Researcher: The target is a DNA primase/polymerase bifunctional N-terminal domain-containing protein from Streptomyces.

Target sequence: MTPATDTEGALRAVRRGLAVFPLPVGGRVPAPGWQQLAIRDEAALPELLADGCNVGIGCRASNVVALDLDTHHAEGPAINGIETFRTQLDIRGLDDWPATFTVMTPSTGLHLYFRVPADCAIGSISGGRSPLGPGIDVRGPGRHSGGYLVGPGSIVAGLPYTVVHDAPVAPLPGWIADRLAPREAGR

Starting binder: SEEALKKIKEAAKKVSSKLADYDAKKGKEEAKKSLIEALKLLLELANEEGFSDDVKEAIRAVIEALKSGEPITDEEIQRLMDAVNFILDA

A model of the two together, with the target as the first chain:
Amino acid sequence: MTPATDTEGALRAVRRGLAVFPLPVGGRVPAPGWQQLAIRDEAALPELLADGCNVGIGCRASNVVALDLDTHHAEGPAINGIETFRTQLDIRGLDDWPATFTVMTPSTGLHLYFRVPADCAIGSISGGRSPLGPGIDVRGPGRHSGGYLVGPGSIVAGLPYTVVHDAPVAPLPGWIADRLAPREAGR
Amino acid sequence: SEEALKKIKEAAKKVSSKLADYDAKKGKEEAKKSLIEALKLLLELANEEGFSDDVKEAIRAVIEALKSGEPITDEEIQRLMDAVNFILDA
Repeated sequence: MTPATDTEGALRAVRRGLAVFPLPVGGRVPAPGWQQLAIRDEAALPELLADGCNVGIGCRASNVVALDLDTHHAEGPAINGIETFRTQLDIRGLDDWPATFTVMTPSTGLHLYFRVPADCAIGSISGGRSPLGPGIDVRGPGRHSGGYLVGPGSIVAGLPYTVVHDAPVAPLPGWIADRLAPREAGR
Repeated sequence: SEEALKKIKEAAKKVSSKLADYDAKKGKEEAKKSLIEALKLLLELANEEGFSDDVKEAIRAVIEALKSGEPITDEEIQRLMDAVNFILDA
């Protein structure tokens, strides 16, 4: 494989209603002001991504909550967010994996995208602190700024973010929304 | 105060910019030093303004990773960006 930033992934995301913005070439961290750069315009994508930049997905601009299911193999205890999520489904008697827009990460983890109402204020929770369990991070629209994800078509450390299920963005399951309900903003 | 909040938001923007530069430059030493200085200021201001331990620990963890010479993990980057965005949203 000869990985390069691929506009097809960004196009698929935009066609599913996601708002995209540029990330630095090979990068995963946006410069300040990135929230104002997010667009849903298919026609603008070639110019937006012409420099081979990576693709960001803005959660607020897209009205999504995304789950980041990490499958990193580390020297410490094995963390597998995909297995954690399966367990969460199993204990609730839910047999079906959500049929929703899904991107595979370079570490073979998954980003699951879910649609939320425009007034949703679910924030982002990283670092293994999410109420969904180990290996599951949350990216959300927050109150105003919201979080982001590295989107499909991006290349980090020579490895791609790849659409592995090109489906409409499904509504956020109620049991997830209940567990992620926002707290009042604090300092 | 409104002035103190504006000051910490500017520091958070500076951290975001320096982090993006450091990540793109694959840890070049000058970018690393600049990022550490920005992070230390942000942490100081977060302490002064009474931000949560979660916000402060996210900042502190990246400072420690940079000082150790270890690459910043994706998890540390995302946790820091959560904190920065939270501050900017405050």

All structures and binding effects discussed here are computed, not measured.

The first step is S17Y/D54P/E75L. In the binder, S17 on helix 1 touches target P32, D54 on helix 3 forms a salt bridge with target R129, and E75 on helix 4 hydrogen-bonds to the target backbone at G127 and G128, near the acidic D70 and D137. What happens?

Modeller: Predicted affinity decreases, so the starting design remains the incumbent, the design each step builds on. Y17 and P54 still touch target P32 and R129, and L75 rests against target D70. The salt bridge and backbone bonds are gone, as is binder D23's salt bridge to target R28. These losses may outweigh the relief of charge repulsion, but no single replacement can be blamed.

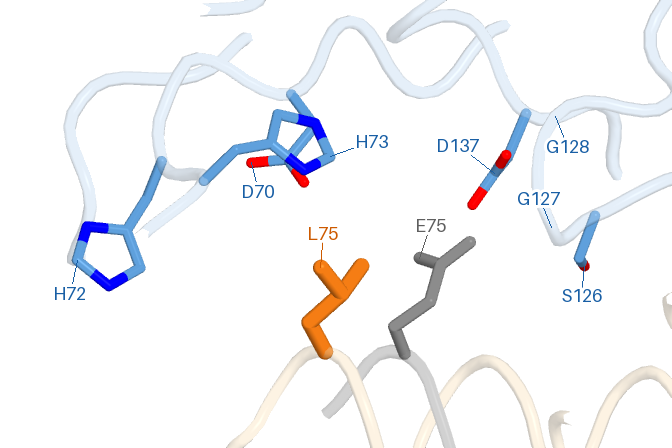
E75L near target D70, G127, G128 and D137, with the old side chain gray, the new one orange and target residues blue. Only one of the repeated predictions is pictured each time, with dashes for its possible hydrogen bonds; the text follows the consensus of the predictions, so the two can differ.

Researcher: What about L19F/D82Y/N85Y? L19 on helix 1 contacts target V29. On helix 4, D82 touches target S124 and hydrogen-bonds to S126, while N85 grazes target W34, Q35 and G146.

Modeller: This variant is far less likely to bind, by the model, and is dropped. It has no reliable placement on the target, so its contacts are unknown. The added aromatic bulk may crowd the interface.

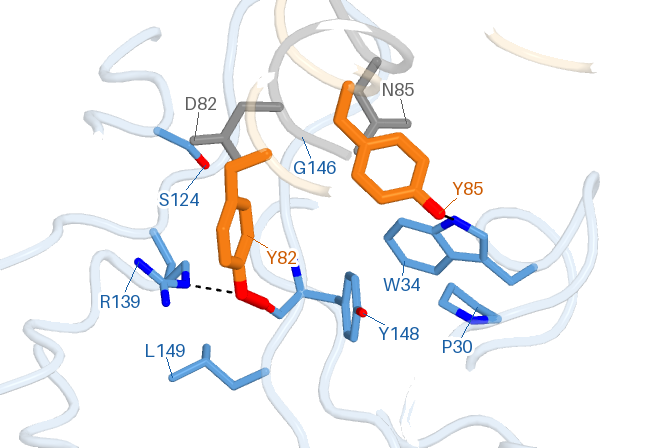
D82Y and N85Y with target residues including W34, S124, R139 and Y148.

Researcher: Next is L5Y/E49D/D54Q. L5 on helix 1 has no lasting target contact, E49 on helix 2 brushes target R187, and D54 pairs with target R129.

Modeller: Predicted affinity is about the same, and the incumbent stays. Neither Y5 nor D49 engages the target steadily, while Q54 lies against target R129 without a salt bridge. That charge pair therefore seems dispensable.

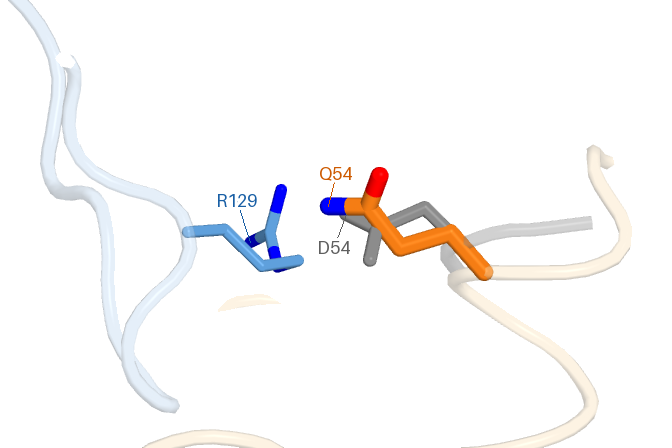
D54Q beside target R129.

Researcher: How does D23W/I72E/D82H fare? D23 on helix 1 forms a salt bridge with target R28, hydrogen-bonds to its backbone and touches V29. The binder's loop residue I72 skims that same arginine, and D82 bonds to target S126.

Modeller: Predicted binding is much weaker, and the variant is set aside with no dependable bound structure. Removing the polar contacts of both aspartates is a plausible cause, though their separate effects are unresolved.

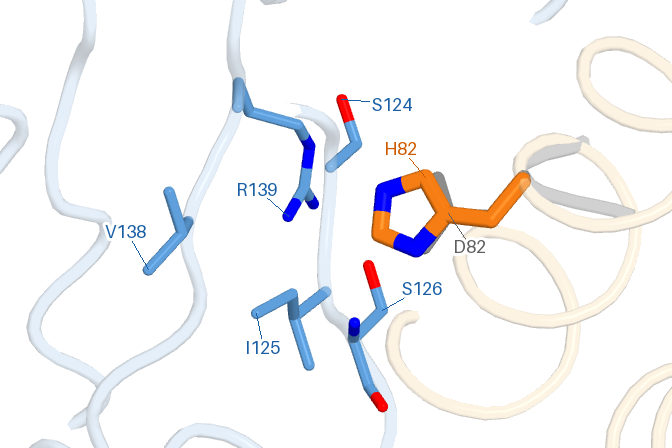
D82H, overlaid on the incumbent's pose, near target S124, S126 and R139.

Researcher: And Q78M? This helix 4 glutamine hydrogen-bonds to target R139 and Y148.

Modeller: Predicted affinity hardly moves, so Q78 stays. Methionine lies against both target residues, suggesting that close packing can substitute for those hydrogen bonds.

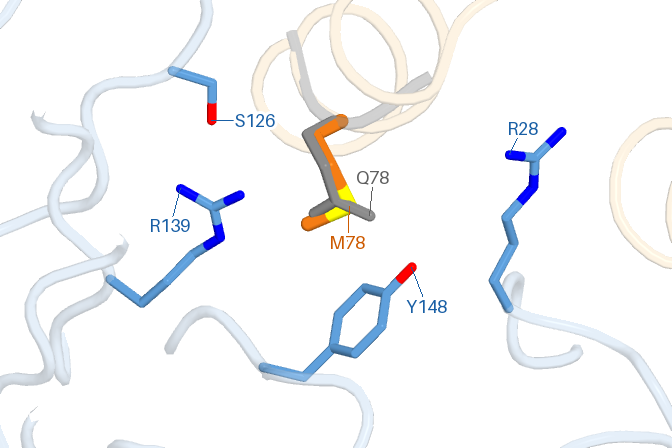
Q78M with target R28, S126, R139 and Y148.

Researcher: G50R replaces a binder loop glycine that only just reaches target R187. What follows?

Modeller: Predicted binding is essentially unchanged, and the replacement is not kept. The arginine's contact is equally marginal, which probably explains why the added charge matters little.

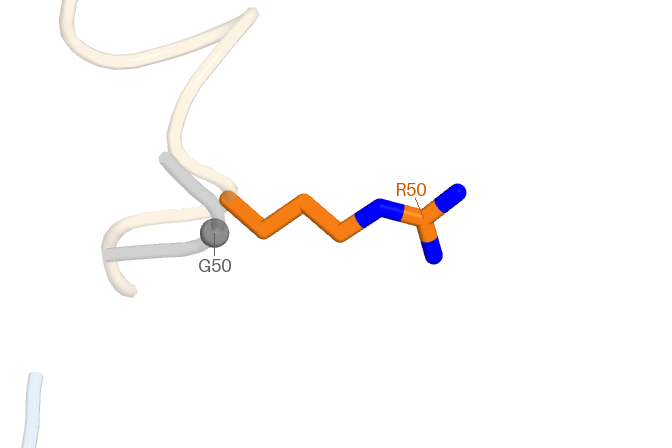
G50R, with no target residue near enough to be drawn.

Researcher: The next step is S16V/E49Q/I72Y. S16 on helix 1 touches target P32, while E49 and I72 make glancing contact with target R187 and R28, respectively.

Modeller: Predicted affinity is lower, and the incumbent stands. V16 still meets target P32, but Q49 and Y72 make no persistent contact. Binder D23 also loses touch with target V29, and binder E75 with target G127. A small shift across the interface could be responsible, but it cannot be traced to one replacement.

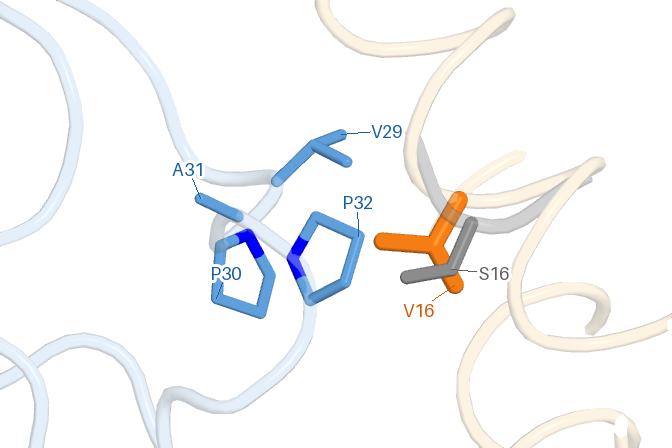
S16V alongside target V29, P30, A31 and P32.

Researcher: What does I77L do? I77 on helix 4 sits against target R28 and V29.

Modeller: It weakens predicted binding, so I77 is retained. Leucine reaches the same target residues, while binder E75 loses its bond to the target G127 backbone but also its unfavorable acidic neighbors. The contacts give no clear explanation, although isoleucine's branching may fit better.

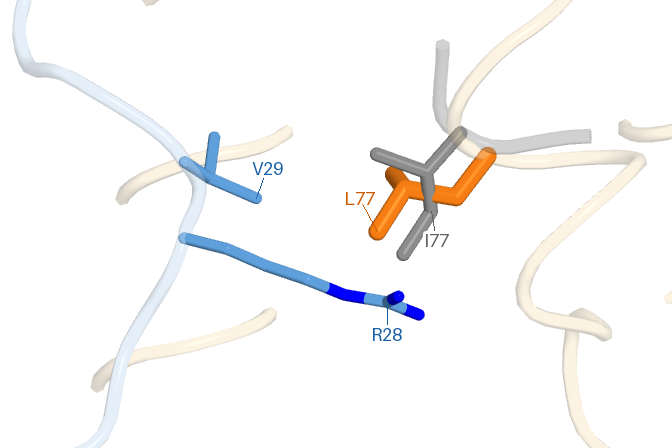
I77L next to target R28 and V29.

Researcher: Consider Q78W/D82A/A90Q. Q78 bonds to target R139 and Y148, D82 bonds to target S126, and the binder's terminal A90 grazes target R143.

Modeller: By the model, this design is less likely to bind, and it is discarded. W78 contacts target R139 and Y148, A82 scarcely reaches target S124 and S126, and Q90 brushes target R187. Every variant so far that replaces D82 has lower predicted affinity. That suggests its hydrogen bonds matter, although other replacements accompany it each time.

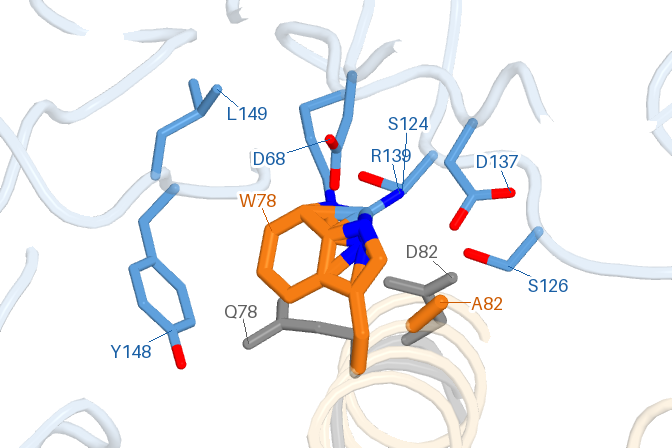
Q78W and D82A among target residues including S124, S126, R139 and Y148.

Researcher: What about A20M, on helix 1, where the alanine touches target V29?

Modeller: Predicted affinity increases, and this becomes the incumbent. M20 keeps the contact with target V29 and extends to P24, P30 and A31, although binder S16 slips from target P32. The longer, flexible side chain probably covers nonpolar surface that alanine cannot reach.

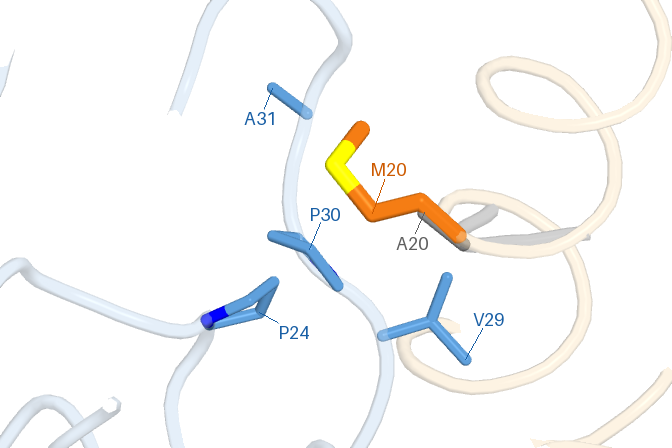
A20M with target P24, V29, P30 and A31.

Researcher: On that background comes M81Q. M81 on helix 4 lies against target P30 and Y148.

Modeller: Predicted affinity decreases sharply, so methionine stays. Q81 keeps contact with target Y148 but loses P30. Binder Q78's hydrogen bond to target Y148 also disappears, as do the contacts of binder F51 and S52 with target R187. Glutamine is similar in length to methionine, so its polar amide is the likely misfit between proline and tyrosine rings.

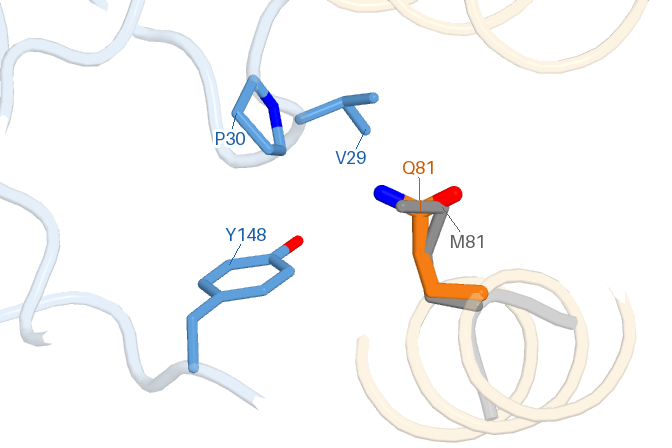
M81Q near target V29, P30 and Y148.

Researcher: And E75R? In the incumbent, E75 touches target G127, bonds to the G128 backbone and sits close to target D70 and D137.

Modeller: Predicted binding is stronger, and E75R joins A20M in the incumbent. R75 forms a salt bridge with target D70 and lies along G127 and G128. Elsewhere, binder N85 gains a hydrogen bond to target Q35, while binder I72 loses a backbone bond to target R28. Turning repulsion into attraction is the likely benefit, something the earlier leucine cannot offer.

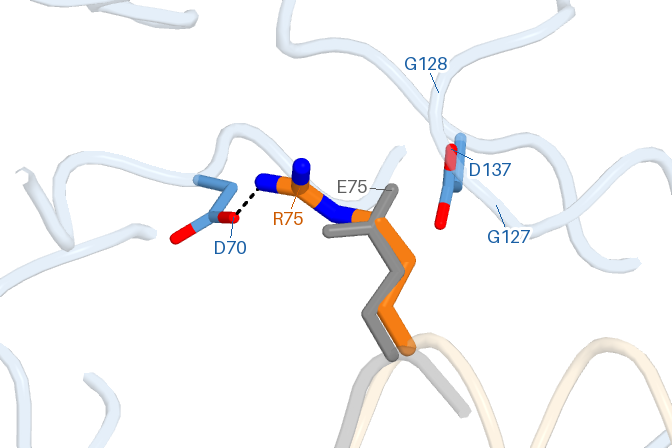
E75R with target D70, G127, G128 and D137.

Researcher: Next is Q78L, at the glutamine that touches and hydrogen-bonds to target R139 and Y148.

Modeller: There is no appreciable change in predicted affinity, and the incumbent keeps Q78. Leucine contacts both target residues, while binder D82 trades its bond to the target S126 backbone for a salt bridge with R139. As with methionine, packing appears sufficient here.

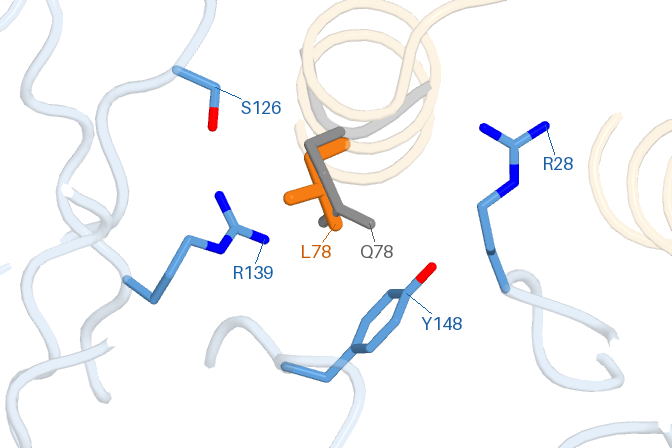
Q78L among target R28, S126, R139 and Y148.

Researcher: How about S16N/K26P/F86Y? S16 now only skims target V29, P30 and P32. K26, in a binder loop, has no steady partner on the target, and F86 on helix 4 touches target R187.

Modeller: Predicted affinity is higher, and all three replacements are carried forward. N16 hydrogen-bonds to the backbone of target P30 and touches P32, while P26 and Y86 make no sustained target contact. Binder I72 regains its backbone bond to target R28, and binder M81 reaches target V29. Asparagine's new bond is a plausible contributor, and proline may stiffen the loop, but neither effect is isolated.

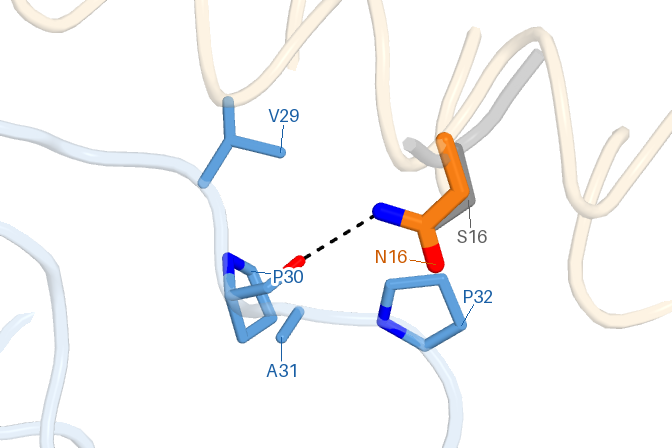
S16N beside target V29, P30, A31 and P32.

Researcher: What happens with I72L, at the loop residue whose backbone bonds to target R28?

Modeller: Predicted binding stays about level, so the incumbent is unchanged. L72 makes the same bond, presumably because a main-chain contact tolerates such a similar side chain.

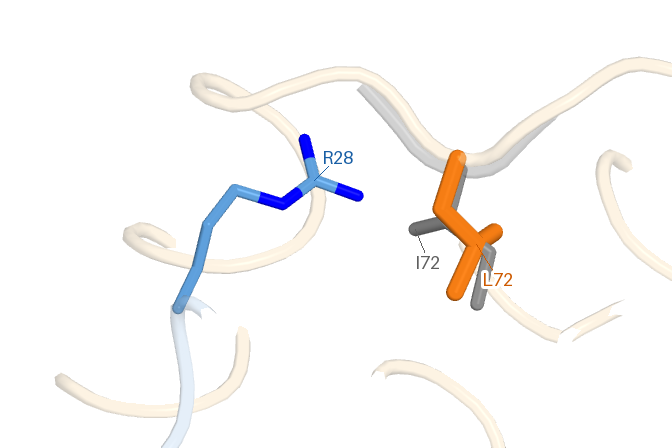
I72L next to target R28.

Researcher: Which design is best overall?

Modeller: It is the starting binder with S16N/A20M/K26P/E75R/F86Y. Its predicted affinity is much higher than at the start, and its interface is modelled with confidence.

Final binder: SEEALKKIKEAAKKVNSKLMDYDAKPGKEEAKKSLIEALKLLLELANEEGFSDDVKEAIRAVIEALKSGEPITDREIQRLMDAVNYILDA

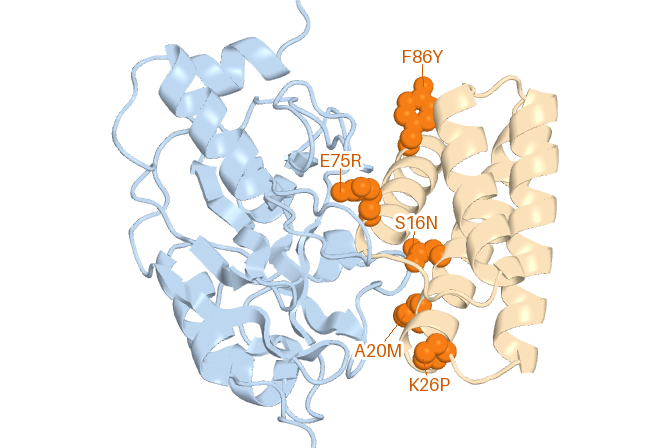
The whole final complex, with the target pale blue, the binder pale orange and side chains that differ from the start as orange spheres.

Researcher: What does this target want from a binder?

Modeller: The predictions favor nonpolar side chains from binder helices 1 and 4 against the target stretch from P24 to P32. That means methionine at 20, methionine at 81 between target P30 and Y148, and isoleucine at 77, with L19 alongside. They also favor arginine at binder position 75, facing target D70.

Polar contacts surround this patch. Binder D23 and D74 pair with target R28, N16 bonds to the target P30 backbone, D82 to target S126, and D89 to target S145, though none is tested alone. Binder position 78 accepts glutamine, methionine or leucine, while G50R, D54Q and I72L appear to make little difference.

The predictions argue against a polar replacement such as glutamine at 81, leucine at 77 and an acid at 75. More tentatively, they also disfavor giving up the aspartates at 23 and 82, especially for bulky rings.